Side-chain edits at the interface of a nanobody with acylphosphatase

The target was an acylphosphatase from Actinomycetota: MSDERARRLTVHGRVQGVFFRASTRDQAERHGVRGWVANRPDGSVEAWLEGEAGAVAEVERWIRDGGPPDAAVDDVAGEDVDPAGHTRFEMRRG

The starting binder was a nanobody: QVQLVESGGGLVQPGGSLRLSCAASGFTSKIYFMAWFRQAPGKEREGVSWLRIDTGRTTYVDSVKDRFTISRHNANNTVYLQMNMLKPEDTAIYYCAASDLPDADFDPSEYNYWGQGTQVTVSS

Structure prediction before any mutation:
């Protein structure tokens, strides 16, 4: 509960159909980060990263560094949000 | 209608190899992904390998990287899973699956066509 952070990201680029959501879930689970990741109709990927601040930062860094090998990340918009109490990391459809 | 038929399962010793086949027919819409999933006793169905049809890109779950290879034969609409260095942990029913979603990922809920499965047993 202490040190809980949540970040909401929107990732633009060639990021759908390249296993971005699955790779993000793998990264989140390795770091103990909870939340969700979803494809959006405009072709972007949206992610909610919630957990220990350092762990959230590591997953966000991985996303900003380009995500999975076949992705091309052009831009990442992020905002601090209030933790929502997620207990696992989910892949969603947008 | 749409049929996915798996074959090639069986009993093999640890360290051995098997090649699974998935024959696909009857699709009336464009298929963007084909994949292999597996389900071990008492566990949830999990992804193994995925193939994006239009690009040929492949992806693997970490536990099978460098041991399993997914491939496709263009002429006969067959997808294969070459499984090498098999371990007892690989014992499961293996399912072929396909998705008509252009943005599909590896979660089973993103796959709308499924075969009946083929058993792979790696016996100690």
């Amino acid at each position: 509960m202490s040190d809980e952070r949540a970040r909401r990201l929107t990732v633009h680029g060639r990021v759908q159909g390249v296993f971005f959501r699955a790779s993000t879930r793998d990264q989140a689970e390795r770091h103990g980060v909870r939340g969700w990741v979803a494809n959006r109709p405009d072709g972007s990927v949206e992610a909610w990263l919630e957990g220990e601040a350092g762990a959230v930062a590591e997953v966000e860094r991985w996303i900003r560094d380009g995500g999975p090998p076949d992705a091309a990340v052009d831009d990442v918009a992020g905002e601090d949000v209030d933790p929502a109490g997620h207990t696992r990391f989910e892949m969603r459809r947008g | 209608q749409v049929q996915l038929v798996e074959s090639g399962g069986g009993l093999v010793q640890p360290g051995g190899s098997l090649r699974l086949s998935c024959a696909a027919s009857g699709f009336t819409s464009k298929i963007y992904f084909m994949a292999w999933f597996r389900q071990a006793p008492g566990k949830e169905r999990e992804g193994v390998s995925w193939l994006r049809i239009d690009t040929g890109r492949t992806t693997y779950v970490d536990s099978v990287k460098d041991r399993f290879t997914i491939s496709r034969h263009n002429a006969n609409n067959t997808v294969y899973l070459q499984m090498n260095m098999l371990k007892p942990e690989d014992t499961a029913i293996y399912y072929c699956a396909a998705s008509d979603l252009p943005d599909a990922d590896f979660d089973p809920s993103e796959y709308n066509y499924w075969g009946q499965g083929t058993q792979v047993t790696v016996s100690s």

The target site comprised a loop from Gln16 to Phe19, the following helix with Phe20, Arg21, Ala22 and Arg25, and outlying residues including Asn39, Pro69, Asp70, Met91 and Arg93. Numbering is sequential along each chain and follows no antibody scheme. All structures and outcomes were computed predictions, and none came from an assay. Each step edited the best design so far, called the parent.

The first step made Leu101Ala and Ala104Phe in CDR3. Leu101 had grazed target Arg93, and Ala104 target Gly17, Phe19 and Arg21. In this variant the predicted hold on the target was weaker, and the parent was kept. The binder could not be placed reliably, so no contacts explained the loss.

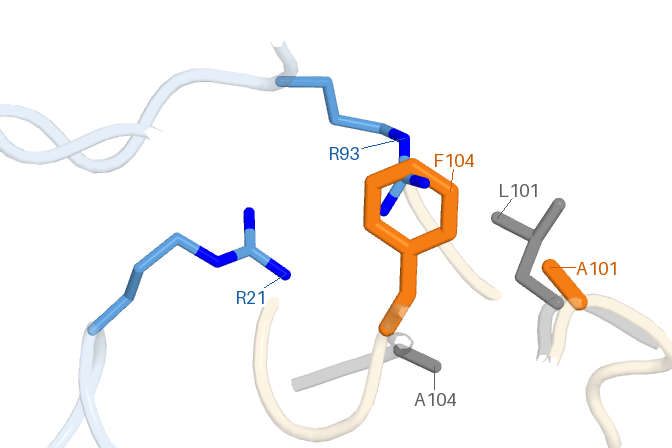
Leu101Ala and Ala104Phe are laid onto the parent's pose, with old side chains gray, new ones orange, and target Arg21 and Arg93 blue. Each close-up shows one of several predicted models, with close polar atoms joined by dashes; some don't hold up in repeat predictions, and the text doesn't count them.

The second step combined Thr59Leu in CDR2 with Ser109Tyr in CDR3. Thr59 had brushed target Phe19, while Ser109 had no lasting contact. With these edits, binding was predicted to be far better, and the variant became the parent. Leu59 packed against target Phe19 and Tyr109 against target Arg93, while binder Arg57 gained contact with target Phe19 and Pro69. The larger side chains probably buried more surface, though neither could be credited alone.

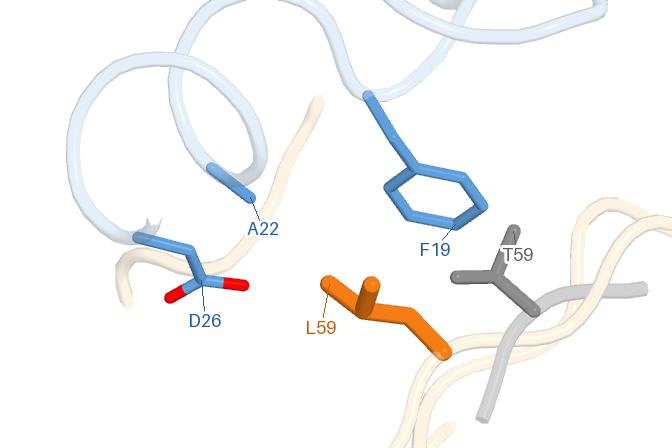
Thr59Leu is shown with target Phe19, Ala22 and Asp26.

The third step, Phe106Ile, replaced a CDR3 ring that lay against target Arg21, Ala22, Arg25 and Met91. The edit was expected to strengthen the complex and was carried forward. Ile106 touched target Phe19, Ala22 and Met91, suggesting that a compact, branched side chain fitted this nonpolar patch better than the ring.

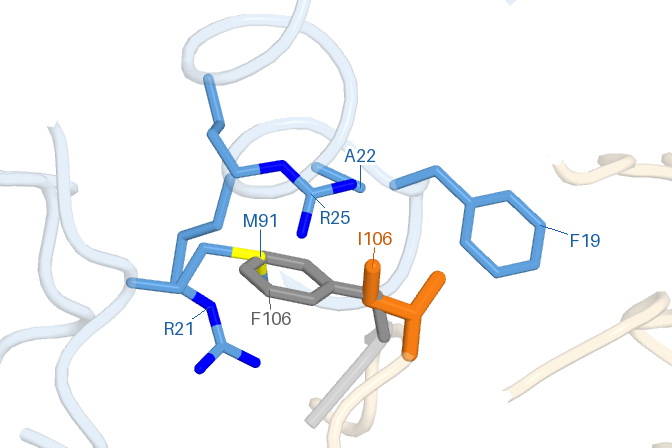
Phe106Ile is shown with target Phe19, Arg21, Ala22, Arg25 and Met91.

The fourth step paired Asp105Phe with Ile106Thr. Beside Ile106 and its nonpolar patch, binder Asp105 had formed a salt bridge with target Arg21 and hydrogen bonds to the target backbone from Phe20 to Ala22. The variant's modelled hold was far weaker, and it was discarded. No dependable pose emerged. Phenylalanine could not supply those polar bonds and threonine offered less nonpolar surface, so either edit might have contributed.

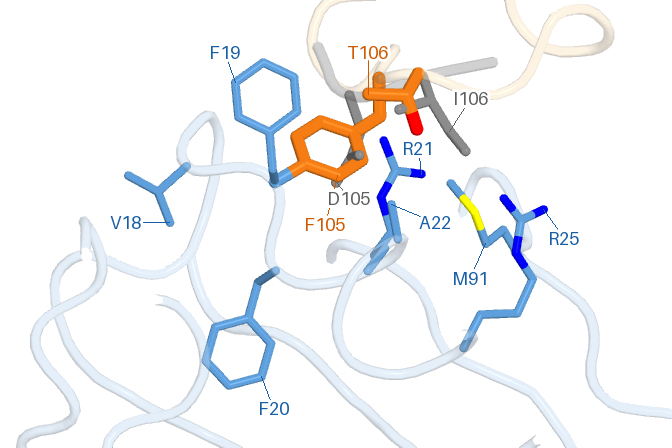
Asp105Phe and Ile106Thr are shown with target Val18 to Ala22, Arg25 and Met91.

The fifth step made Asp54Arg in CDR2 and Asp103Asn in CDR3. Asp54 had no steady partner, whereas Asp103 touched target Gln16 and hydrogen-bonded through its backbone to target Arg21 and Asn39. With both edits, predicted binding was better, giving a new parent. Asn103 kept those contacts and Arg54 still had none. However, binder Arg52 gained packing against target Phe19 and a salt bridge to target Asp70, which binder Thr55 now also touched. Removing a negative charge may have eased CDR2 toward that aspartate.

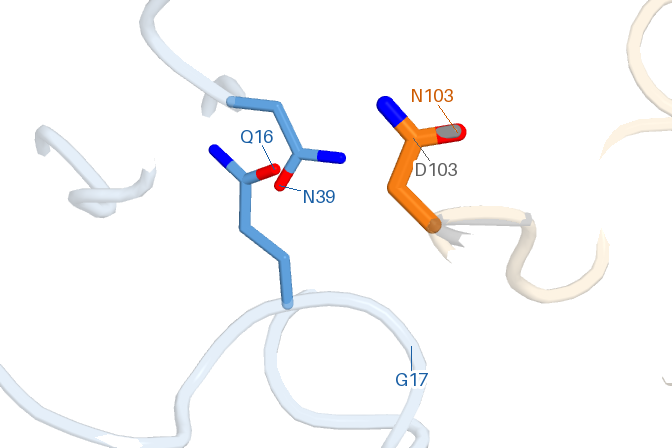
Asp103Asn is shown with target Gln16, Gly17 and Asn39.

The sixth step made Leu59Thr and Glu110Ser, where Leu59 had rested on target Phe19 and Glu110, in CDR3, had formed a salt bridge with target Arg21. The pair was expected to weaken the complex greatly and was dropped. The pose became uncertain, plausibly because nonpolar packing and a charge pair were given up together.

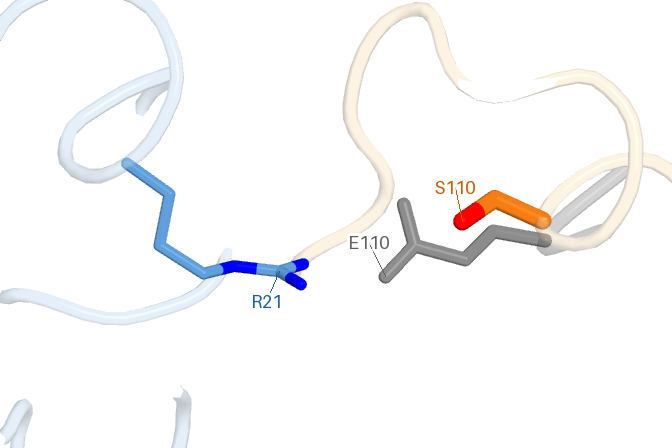
Glu110Ser is laid onto the parent's pose beside target Arg21.

The seventh step, Arg57Lys, altered a CDR2 residue that lay against target Phe19, Pro69 and Asp70 and formed a salt bridge with the last. In this variant the computed hold was weaker, so arginine stayed. Lysine preserved the packing but lost the bridge, suggesting that arginine's reach and broad guanidinium group offered more than positive charge alone.

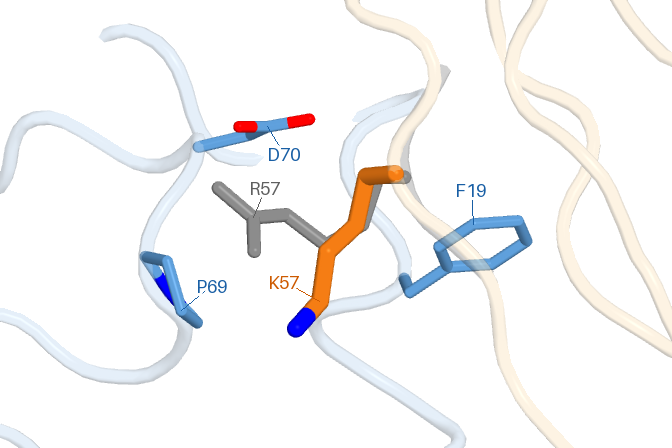
Arg57Lys is shown with target Phe19, Pro69 and Asp70.

The eighth step combined Thr55Tyr and Arg57Tyr, whose old side chains gave target Asp70 a hydrogen bond and a salt bridge, respectively. With these edits, binding was predicted to be far poorer, and the parent stood. Tyr57 kept the packing without the bridge, and Tyr55 only skimmed target Asp70. Binder Arg52 also neared the like-charged target Arg14, and binder Asp105 lost its bond to target Phe20. The lost polar bonds were a likely cause.

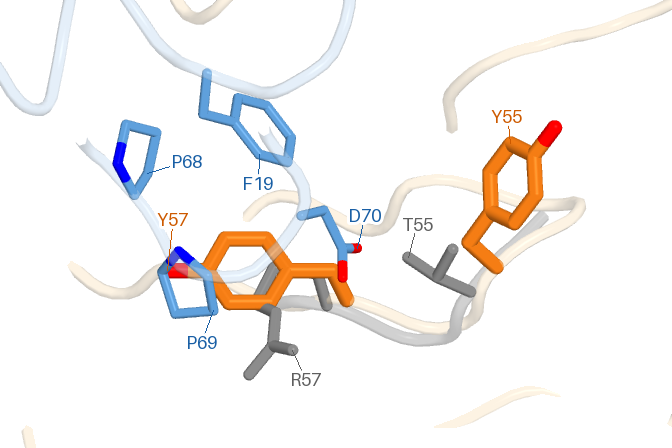
Thr55Tyr and Arg57Tyr are shown with target Phe19, Pro68, Pro69 and Asp70.

The ninth step, Tyr109Asp, replaced the ring resting against target Arg93. The edit was expected to leave the complex about as stable and was not adopted. Asp109 still touched that arginine and added a salt bridge, so charge pairing apparently made up for the lost aromatic surface.

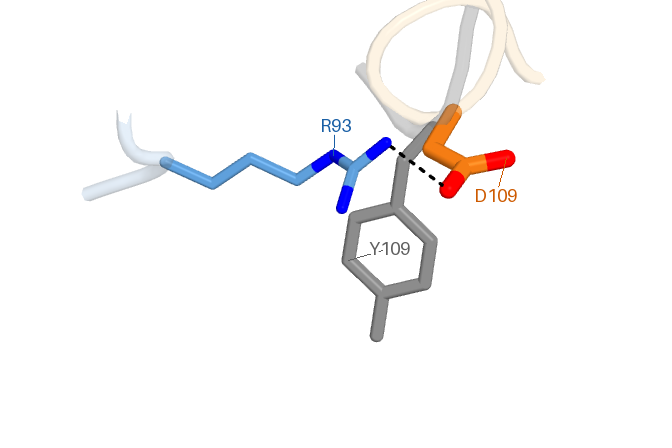
Tyr109Asp is shown with target Arg93.

The tenth step joined Arg57Tyr to Asn103Tyr. Arg57 had paired with target Asp70, and Asn103 had contacted target Gln16, Arg21 and Asn39. The variant's predicted hold was essentially unchanged, and the parent remained. Tyr57 again packed without a salt bridge, while Tyr103 kept the old contacts, whose hydrogen bonds needed only its backbone. This pointed to Thr55Tyr as the main liability in the eighth step, unless Tyr103 was offsetting a cost of Tyr57.

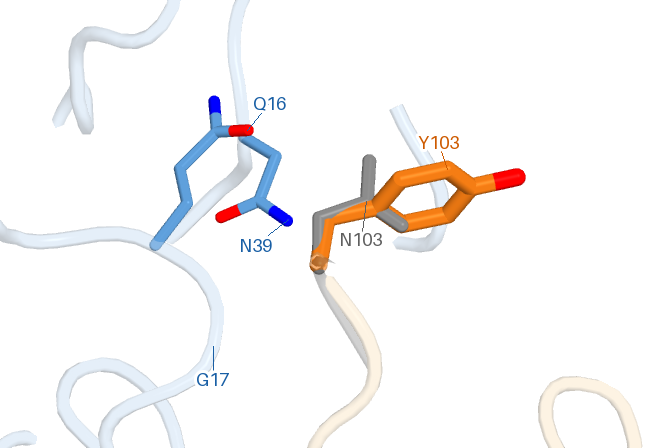
Asn103Tyr is shown with target Gln16, Gly17 and Asn39.

The eleventh step made Leu59Glu and Tyr109Ser, replacing side chains that covered target Phe19 and Arg93, respectively. With these edits, modelled binding was poorer, and neither was kept. Glu59 still met target Phe19, but Ser109 scarcely reached target Arg93. Binder Arg57 and Asp107 lost their salt bridges to target Asp70 and Arg93. A charge beside the nonpolar ring, reduced packing at binder position 109, or both could have been responsible.

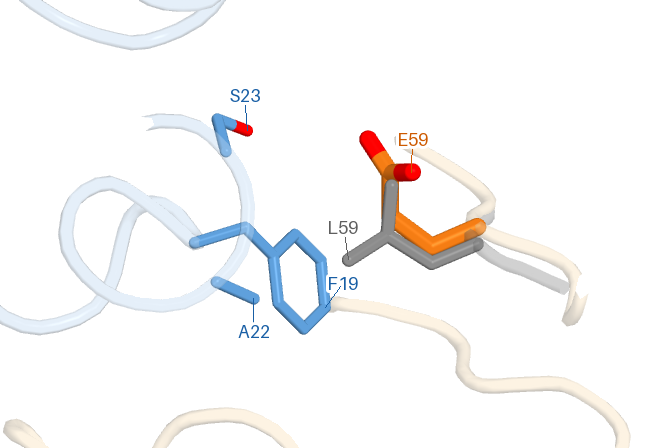
Leu59Glu is shown with target Phe19, Ala22 and Ser23.

The twelfth step changed two partners of target Asp70 through Thr55Asp and Arg57Asn. These edits were expected to weaken the complex greatly and were rejected. Asn57 hydrogen-bonded to target Asp70 but lacked arginine's packing and salt bridge, and binder Arg52 left target Phe19. Asp55 put a negative charge beside target Asp70, probably adding repulsion to those losses.

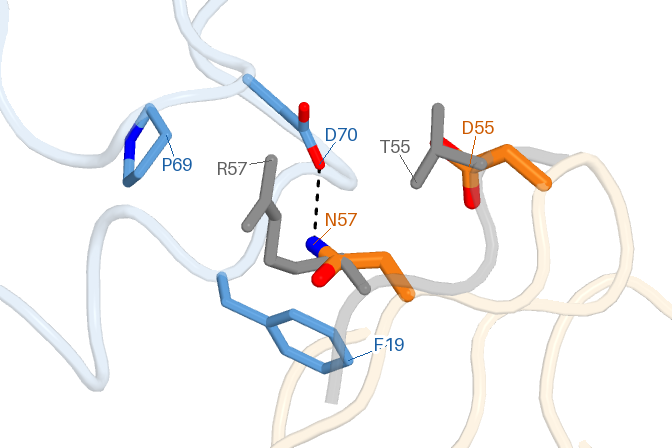
Thr55Asp and Arg57Asn are shown with target Phe19, Pro69 and Asp70.

The thirteenth step, Asn103Asp, restored the original residue where asparagine had met target Gln16, Arg21 and Asn39. In this variant the computed hold was about the same, and the parent was retained. The contacts at this position were also unchanged. By inference, the gain in the fifth step came mainly from Asp54Arg, despite its lack of direct contact.

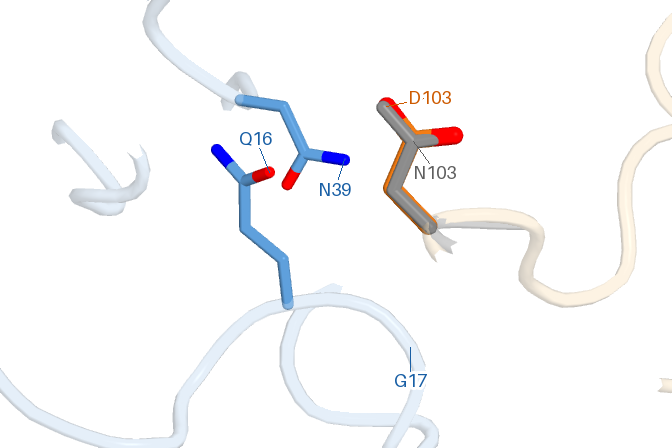
Asn103Asp is shown with target Gln16, Gly17 and Asn39.

The fourteenth step, Asp105Lys, reversed the charge of the residue bonded to target Arg21 and the adjoining backbone. With this edit, binding was predicted to be far poorer, and aspartate stayed. No reliable pose was found. Backbone NH groups at the start of a helix favor a carboxylate, and lysine presumably both failed to accept their hydrogen bonds and repelled target Arg21.

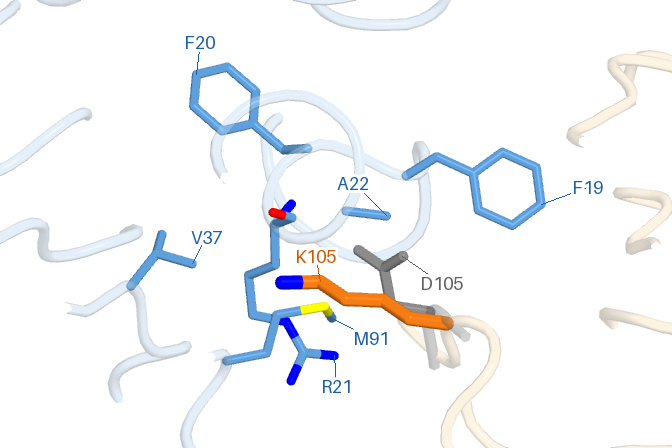
Asp105Lys is laid onto the parent's pose beside target Phe19 to Ala22, Val37 and Met91.

The fifteenth step, Leu59Phe, enlarged a side chain lying against target Phe19. The edit was expected to weaken the complex greatly and was set aside. The binder's placement became uncertain. Since both residues are nonpolar, the likelier problem was a rigid ring too bulky for the space.

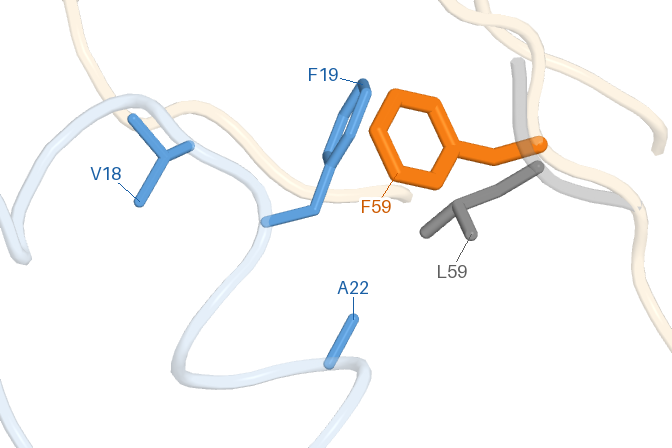
Leu59Phe is laid onto the parent's pose beside target Val18, Phe19 and Ala22.

The sixteenth step combined Thr55Asp and Asp105His. Thr55 had bonded to target Asp70, and Asp105 to target Arg21 and the helix backbone. The variant's predicted hold was far weaker, and the parent stood. Without a trustworthy pose the cause remained unresolved, though repulsion from target Asp70 and loss of the carboxylate at the helix both fitted earlier steps.

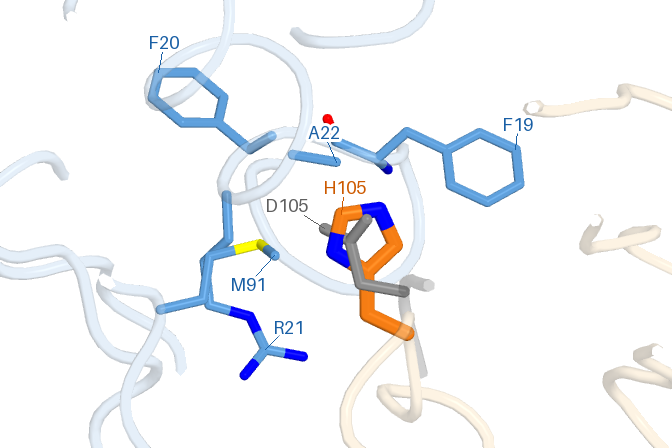
Asp105His is shown with target Phe19 to Ala22 and Met91.

The best design overall came from the fifth step and carried Asp54Arg, Thr59Leu, Asp103Asn, Phe106Ile and Ser109Tyr. Its interface was confidently modelled, and its predicted binding was far better than that of the starting binder.

Its sequence was: QVQLVESGGGLVQPGGSLRLSCAASGFTSKIYFMAWFRQAPGKEREGVSWLRIRTGRTLYVDSVKDRFTISRHNANNTVYLQMNMLKPEDTAIYYCAASDLPNADIDPYEYNYWGQGTQVTVSS

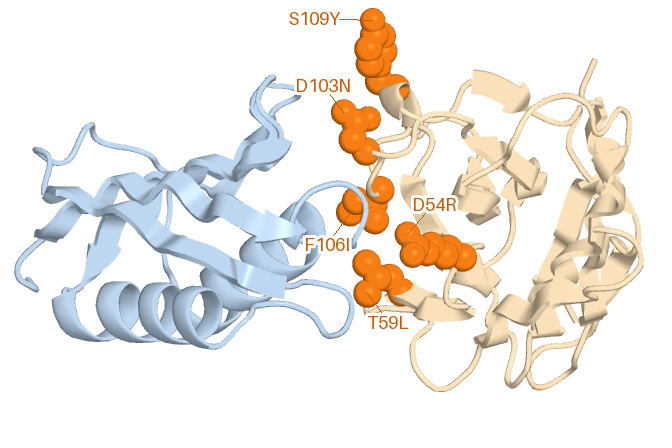
The whole final complex is shown with the target pale blue, the binder pale orange and side chains that differ from the start as orange spheres.

Taken together, the predictions favored a binder that surrounded target Phe19 with Phe33, Trp50 and medium-sized aliphatic side chains at positions 59 and 106. In CDR3 they favored Asp105 against the target helix backbone and, less certainly, Glu110 beside target Arg21. In CDR2 they favored Arg52, Thr55 and Arg57 facing target Asp70, with arginine over aspartate at position 54. Binder position 103 was tolerant, and 109 accepted tyrosine or aspartate. The predictions argued against lysine at binder positions 57 or 105 and phenylalanine at 59. On the evidence of paired edits only, they also disfavored aromatic rings at 105, an acid at 59, and an acidic or bulky residue at 55.